# Fitting a helical minibinder to the molybdopterin synthase catalytic subunit

A tryptophan on a β-strand marks this site on the catalytic subunit of molybdopterin synthase. Its broad indole ring offers both a nonpolar face and a hydrogen-bond donor.

Target sequence: MAVSIQTEPFDPGAETNAFLLANAGAGAAVTFTGLVRSQPEDPIGALILECYPELAINQVTAMIEQAVVRFGLIRAKVIHRYGTLRPGEPIVQVMALAPHREAAFQGAEFLMDYLKTDAPFWKQEETPDGTRWVDAKSQDDAAKARWE

The starting design was a 93-residue helical minibinder: DLMLKAYNLAKTLRRSNDYDVYKKSIIDFYNRLAEKAVEYADSDDFDELEDLIDEFLSADSSDKDRRKDIVREIFRMFVKIVVKYEEAIKELQ

Here is the predicted structure of the unmutated complex.
Amino acid sequence: MAVSIQTEPFDPGAETNAFLLANAGAGAAVTFTGLVRSQPEDPIGALILECYPELAINQVTAMIEQAVVRFGLIRAKVIHRYGTLRPGEPIVQVMALAPHREAAFQGAEFLMDYLKTDAPFWKQEETPDGTRWVDAKSQDDAAKARWE
Amino acid sequence: DLMLKAYNLAKTLRRSNDYDVYKKSIIDFYNRLAEKAVEYADSDDFDELEDLIDEFLSADSSDKDRRKDIVREIFRMFVKIVVKYEEAIKELQ
Repeated sequence: MAVSIQTEPFDPGAETNAFLLANAGAGAAVTFTGLVRSQPEDPIGALILECYPELAINQVTAMIEQAVVRFGLIRAKVIHRYGTLRPGEPIVQVMALAPHREAAFQGAEFLMDYLKTDAPFWKQEETPDGTRWVDAKSQDDAAKARWE
Repeated sequence: DLMLKAYNLAKTLRRSNDYDVYKKSIIDFYNRLAEKAVEYADSDDFDELEDLIDEFLSADSSDKDRRKDIVREIFRMFVKIVVKYEEAIKELQ
């Protein structure tokens, strides 16, 4: 499966190894792993992600197909968690396999830019002061727009 | 395509906390669902959706967290109805 939208933790190392097993014609792979971040000056206890898996699977699959065609990828895969995640836990992994490194980097970056702006995840953070909603950032919109 | 419109609506609702943006987006999508998907929906689904929209319209505008919670529940119902519609259309083909 090219897309997994799941509540379960995943192992980015194991997923990378599995992704690389079928590599005919490949000269490069790029993998990106996003983590739950908590800083001492603005600590969080948890990141709460709500997802609509039916909607997300459909749209992320379409984005992967677009990336494959646009950048000449051999294969790509996206794993994205939802539910309650703790600091340090992997949230998302994007993997792109390509004949050469430039396509692999571009494919991975393209997919991440779309996930950050377009993926239908509602984000809340648990903090010492309570739960707060996380709003989208305009810099993410600008990053995605460069692919248009 | 209702799936694509739901995806775009999710982007709008996630990026805004403006009452007027929420209201316009919710009412516009509701009208489209009523037009295209009502014959494939459970009547209880539309009843629940309409109750949630009424709650959104009557909520205290100063309580932005409650407003966002209600909007989240409305969107959950939108997705439920869209998924049933898409499954029904797929079976007809």

All structures here were computed, and every binding verdict was derived from them rather than measured. Each trial altered the best design so far, called the template. Replacements always refer to the binder.

## Trial 1. A10V and R15Q

On helix 1, A10V added bulk and R15Q removed a positive charge. The starting design had no reliable placement on the target, so neither original residue had known partners.

The variant showed poorer predicted binding. It was not reliably placed either, leaving no contacts to explain the result.

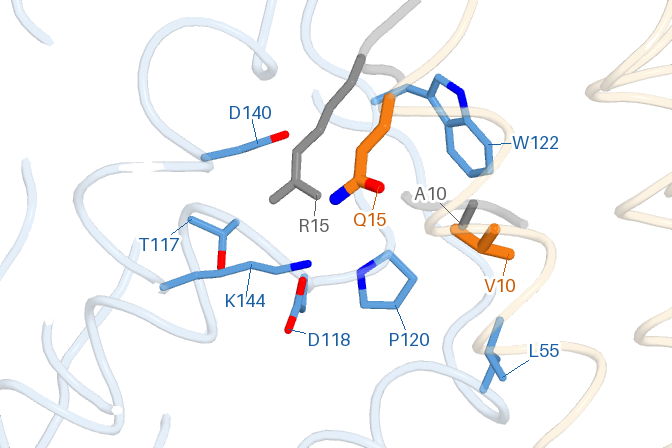
A10V and R15Q with target T117, D118 and P120; close-ups show old side chains in gray, new ones in orange and target residues in blue. The close-ups each come from a single predicted structure, whose polar contacts are dashed; the text follows the consensus of the predictions, so the two can differ.

## Trial 2. R14A and R72S

Two arginines with no assignable contacts gave way to small residues, through R14A on helix 1 and R72S on helix 4.

With this pair, modelled binding came out weaker than for the template. The binder's position remained uncertain, and neither replacement could be singled out.

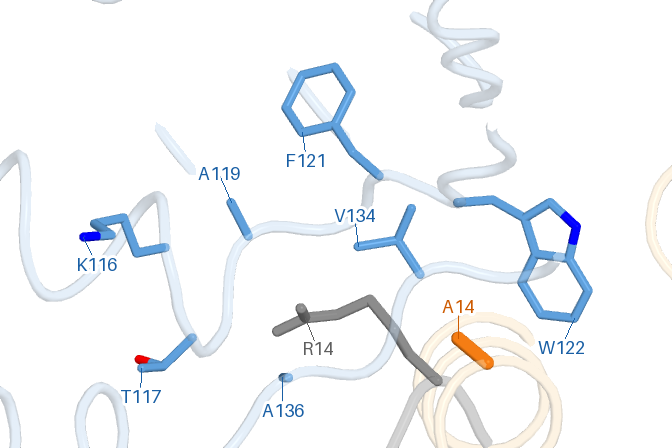
R14A with target K116, T117, F121 and W122.

## Trial 3. A6D and K68S

A6D introduced an acid on helix 1, and K68S removed a base from helix 4. Again, the old residues had no established partners.

The computed verdict was unfavorable. No dependable interface emerged to show why, and the starting design stayed the template.

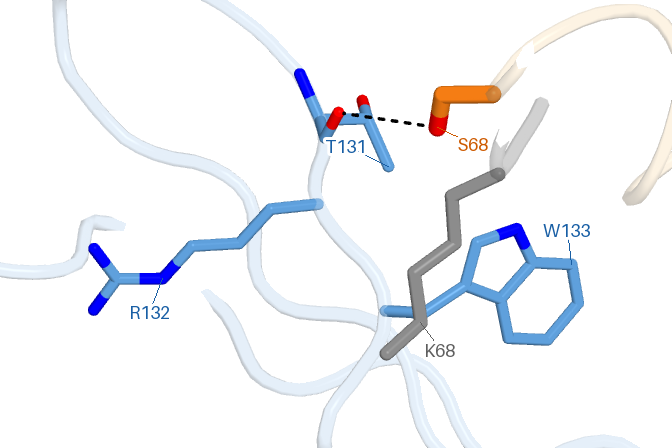
K68S with target T131, R132 and W133, with the old binder overlaid on the new pose.

## Trial 4. Y7W

Y7W enlarged an aromatic side chain on helix 1 whose contacts were still undefined.

This variant was predicted to bind more tightly and became the template. The binder now had a credible position, with W7 lying against target L55, A56, Q59, D118, A119 and P120. The larger indole probably covered this partly nonpolar patch more fully than tyrosine could, anchoring the helix.

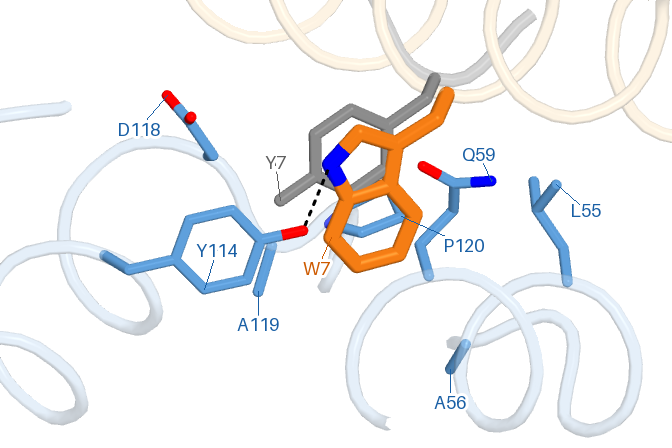
Y7W with target L55, A56, Q59, A119 and P120.

## Trial 5. W7I and R14L

W7I put a branched aliphatic group in place of the ring on the target's L55–P120 patch. R14L replaced an arginine that only grazed target K116, T117, A119, F121 and W122.

The variant showed far poorer predicted binding, and its placement became uncertain. Loss of the indole was the likely cause, suggesting that hydrophobicity alone was insufficient, although R14L may have contributed.

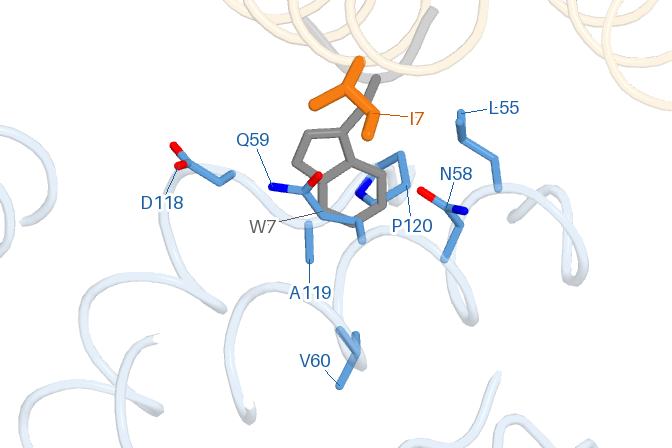
W7I with target L55, Q59, A119 and P120.

## Trial 6. L4I and W7N

L4I reshaped a helix 1 residue that brushed target Q59. W7N substituted a small amide for the ring resting on target L55, A56 and P120.

Modelled binding came out weaker than for the template, with no settled pose. A share for L4I could not be excluded, but the results with tyrosine, isoleucine and asparagine all fitted a need for tryptophan's broad surface at position 7.

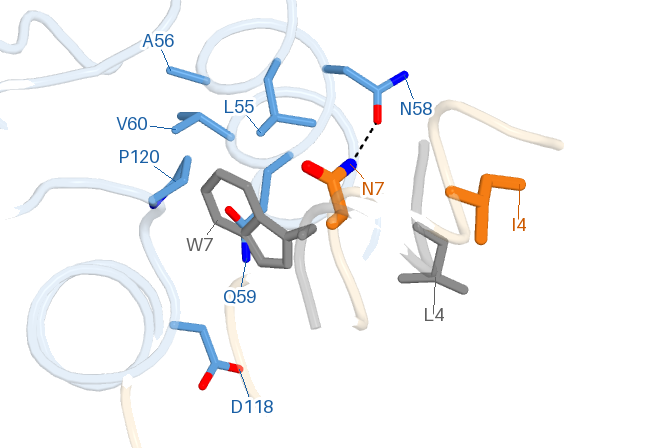
L4I and W7N with target L55, A56, Q59 and P120.

## Trial 7. L13N and R15Y

On helix 1, L13N made a residue that leaned on target W122 polar. R15Y replaced an arginine that touched target A136 and formed a salt bridge with D141.

The computed verdict was strongly unfavorable, and the interface was no longer well defined. Asparagine offers little nonpolar cover and tyrosine cannot form a salt bridge, so either replacement could have been responsible.

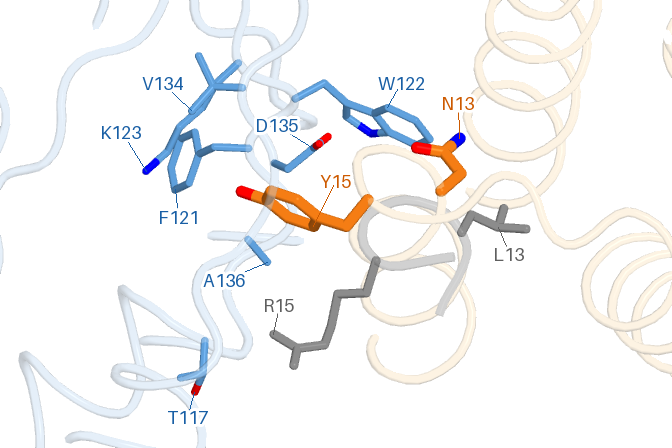
L13N and R15Y with target T117, W122 and A136, with the variant overlaid on the earlier design's pose.

## Trial 8. V71Y and F75L

On helix 4, V71Y enlarged a residue in glancing contact with target W122. F75L removed a ring that sat against target Y52 and L55.

The variant was predicted to bind much less tightly and had no dependable placement. Tyrosine may have crowded W122, or leucine may have been a poor substitute for a flat ring; the trial could not separate these explanations.

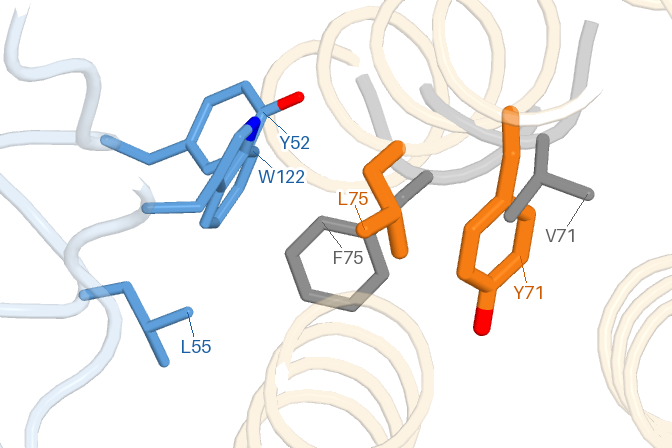
V71Y and F75L with target Y52, L55 and W122.

## Trial 9. R14T and F75H

R14T shortened the arginine skimming the target between K116 and W122. F75H exchanged the phenyl ring beside target Y52 and L55 for a smaller, polar ring.

The variant showed better predicted binding and became the template. T14 nestled against target P120 and W122, and H75 also met W122. Binder K68 gained contact with W122, D65 reached target W133, and N17 hydrogen-bonded to target D135. Meanwhile, binder A6 left L55 and R76 left Y52. The interface seemed to have gathered around W122, though neither replacement could be credited alone.

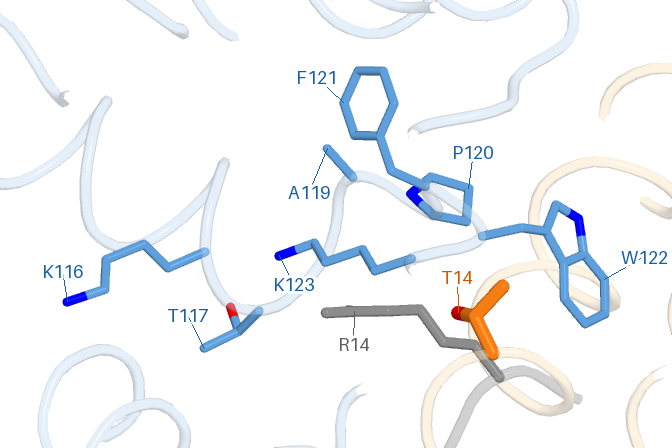
R14T with target P120, F121 and W122.

## Trial 10. R72K

R72K kept the charge of a helix 4 arginine that lay against target W122 and W133, formed a salt bridge with E50 and hydrogen-bonded to Q124.

With lysine, modelled binding came out far weaker than for the template, and the pose became unreliable. Charge alone apparently did not suffice. Arginine's flat guanidinium can rest on aromatic rings while donating hydrogen bonds in several directions, which neither lysine nor the earlier serine could reproduce.

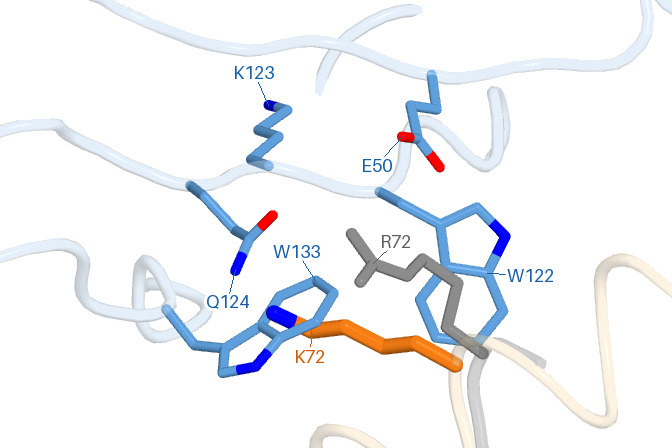
R72K with target E50, W122, Q124 and W133, with the variant overlaid on the earlier design's pose.

## Trial 11. M3K and K36E

M3K replaced a helix 1 methionine touching target L55. K36E reversed a charge on helix 2, at a position with no persistent target contact.

The computed verdict was favorable, and both replacements entered the template. K3 still touched L55, presumably through its methylene chain, while E36 had no regular partner. Binder V79 gained contact with L55, and binder K11 no longer sat close to the like charge of target K144. These shifts may have helped, but neither was traceable to one replacement.

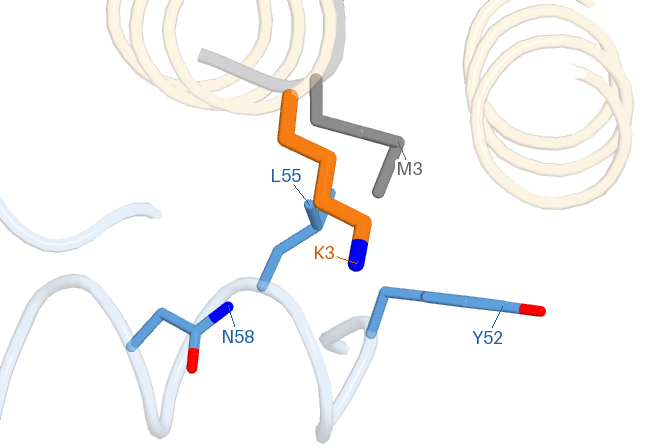
M3K with target Y52, L55 and N58.

## Trial 12. R76Y

R76Y placed a neutral aromatic ring on helix 4, where arginine formed a salt bridge with target E50.

The variant was predicted to bind less tightly than the template. Y76 rested on target Y52, but the salt bridge was gone and binder V71 lost contact with target W122. The new ring contact probably did not repay the lost charge pair.

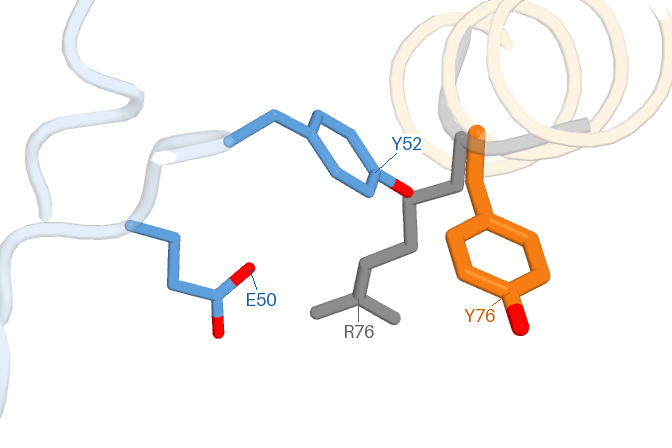
R76Y with target E50 and Y52.

## Trial 13. A10G

A10G removed the helix 1 methyl group that pressed on target P120.

The variant showed better predicted binding and became the template. G10 only grazed P120, while binder H75 gained a hydrogen bond to target W122. This came despite binder V71 easing away from W122 and K11 again approaching target K144. Glycine usually costs helix stability, but here it may have let the helix settle more comfortably over the proline, a reading consistent with the earlier result for valine.

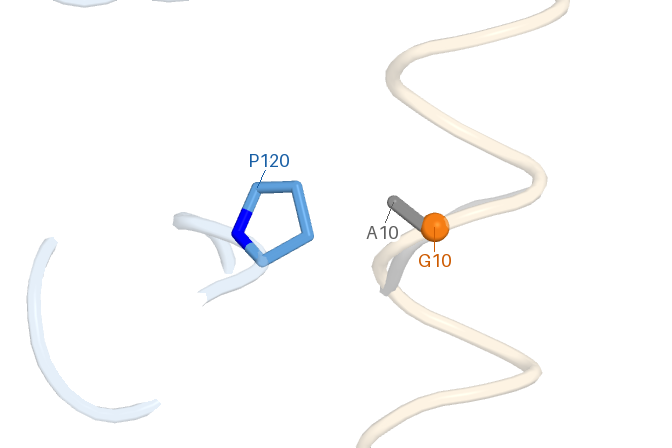
A10G with target P120.

## Trial 14. V71L

V71L lengthened a helix 4 side chain that only just reached target W122.

Modelled binding came out about equal to that of the template, which was retained. L71 made fuller contact with W122, but binder K68 lost its own contact with that residue. One interaction appeared simply to have been traded for another.

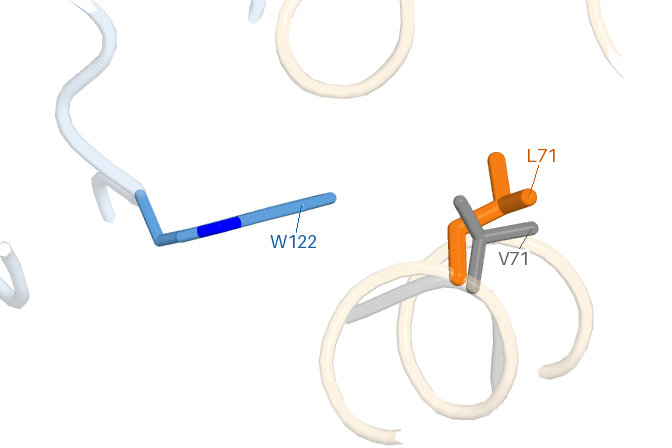
V71L with target W122.

## Trial 15. K68N

K68N shortened and neutralized a helix 4 lysine that lay along target W122 and W133.

The computed verdict was unfavorable. N68 touched only W133, while binder V71 regained contact with W122. Lysine's length and charge plausibly suited the tryptophans better than asparagine or the earlier serine. The contacts were not a full explanation, since a similar trade had been neutral with V71L.

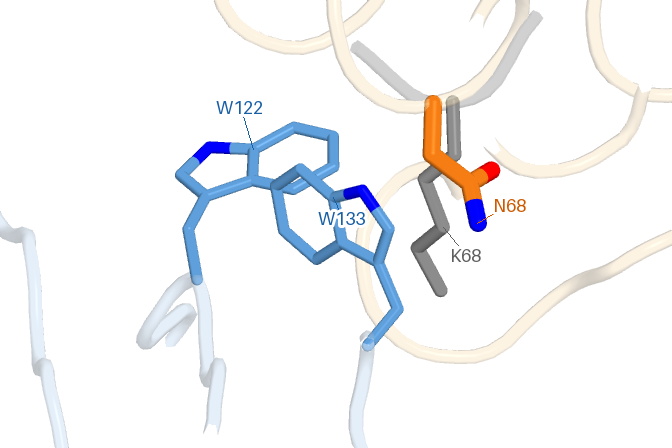
K68N with target W122 and W133.

## What the target wants from a binder

The best design came from trial 13 and carried M3K, Y7W, A10G, R14T, K36E and F75H. Its predicted binding was far better than that of the starting design, and its interface was confidently modelled.

Final sequence: DLKLKAWNLGKTLTRSNDYDVYKKSIIDFYNRLAEEAVEYADSDDFDELEDLIDEFLSADSSDKDRRKDIVREIHRMFVKIVVKYEEAIKELQ

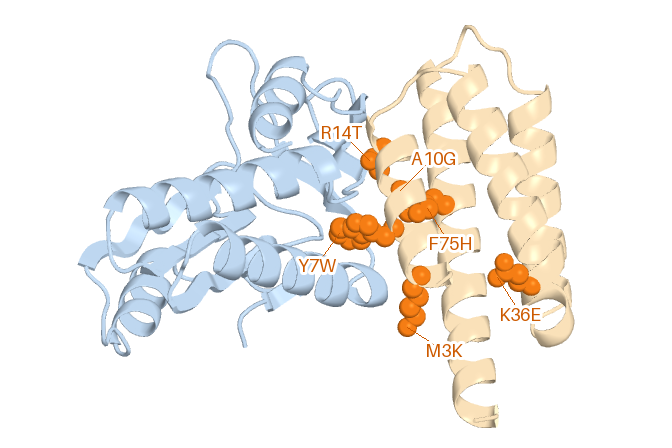
The final complex, with the target in pale blue, the binder in pale orange and side chains that differ from the start as orange spheres.

The predictions favored an interface carried by helices 1 and 4. Its clearest needs, each supported by a single replacement, were tryptophan at binder position 7 on the target's L55–P120 patch, glycine at 10 opposite P120, and arginine at 72 to engage E50, W122, Q124 and W133. A second arginine at 76 paired with E50, and a long lysine at 68 spanned the target's tryptophans.

The favored design also surrounded target W122 with leucine at 13, compact threonine at 14 and hydrogen-bonding histidine at 75, and paired arginine at 15 with target D141. These positions were only changed in combination, so their individual preferences were less certain. Position 71 accepted valine or leucine.

The predictions argued against shrinking W7, adding bulk at 10, shortening K68 or trading the R76 salt bridge for an aromatic contact. Above all, they warned against treating lysine as equivalent to arginine at 72, where shape and hydrogen bonding appeared to matter alongside charge.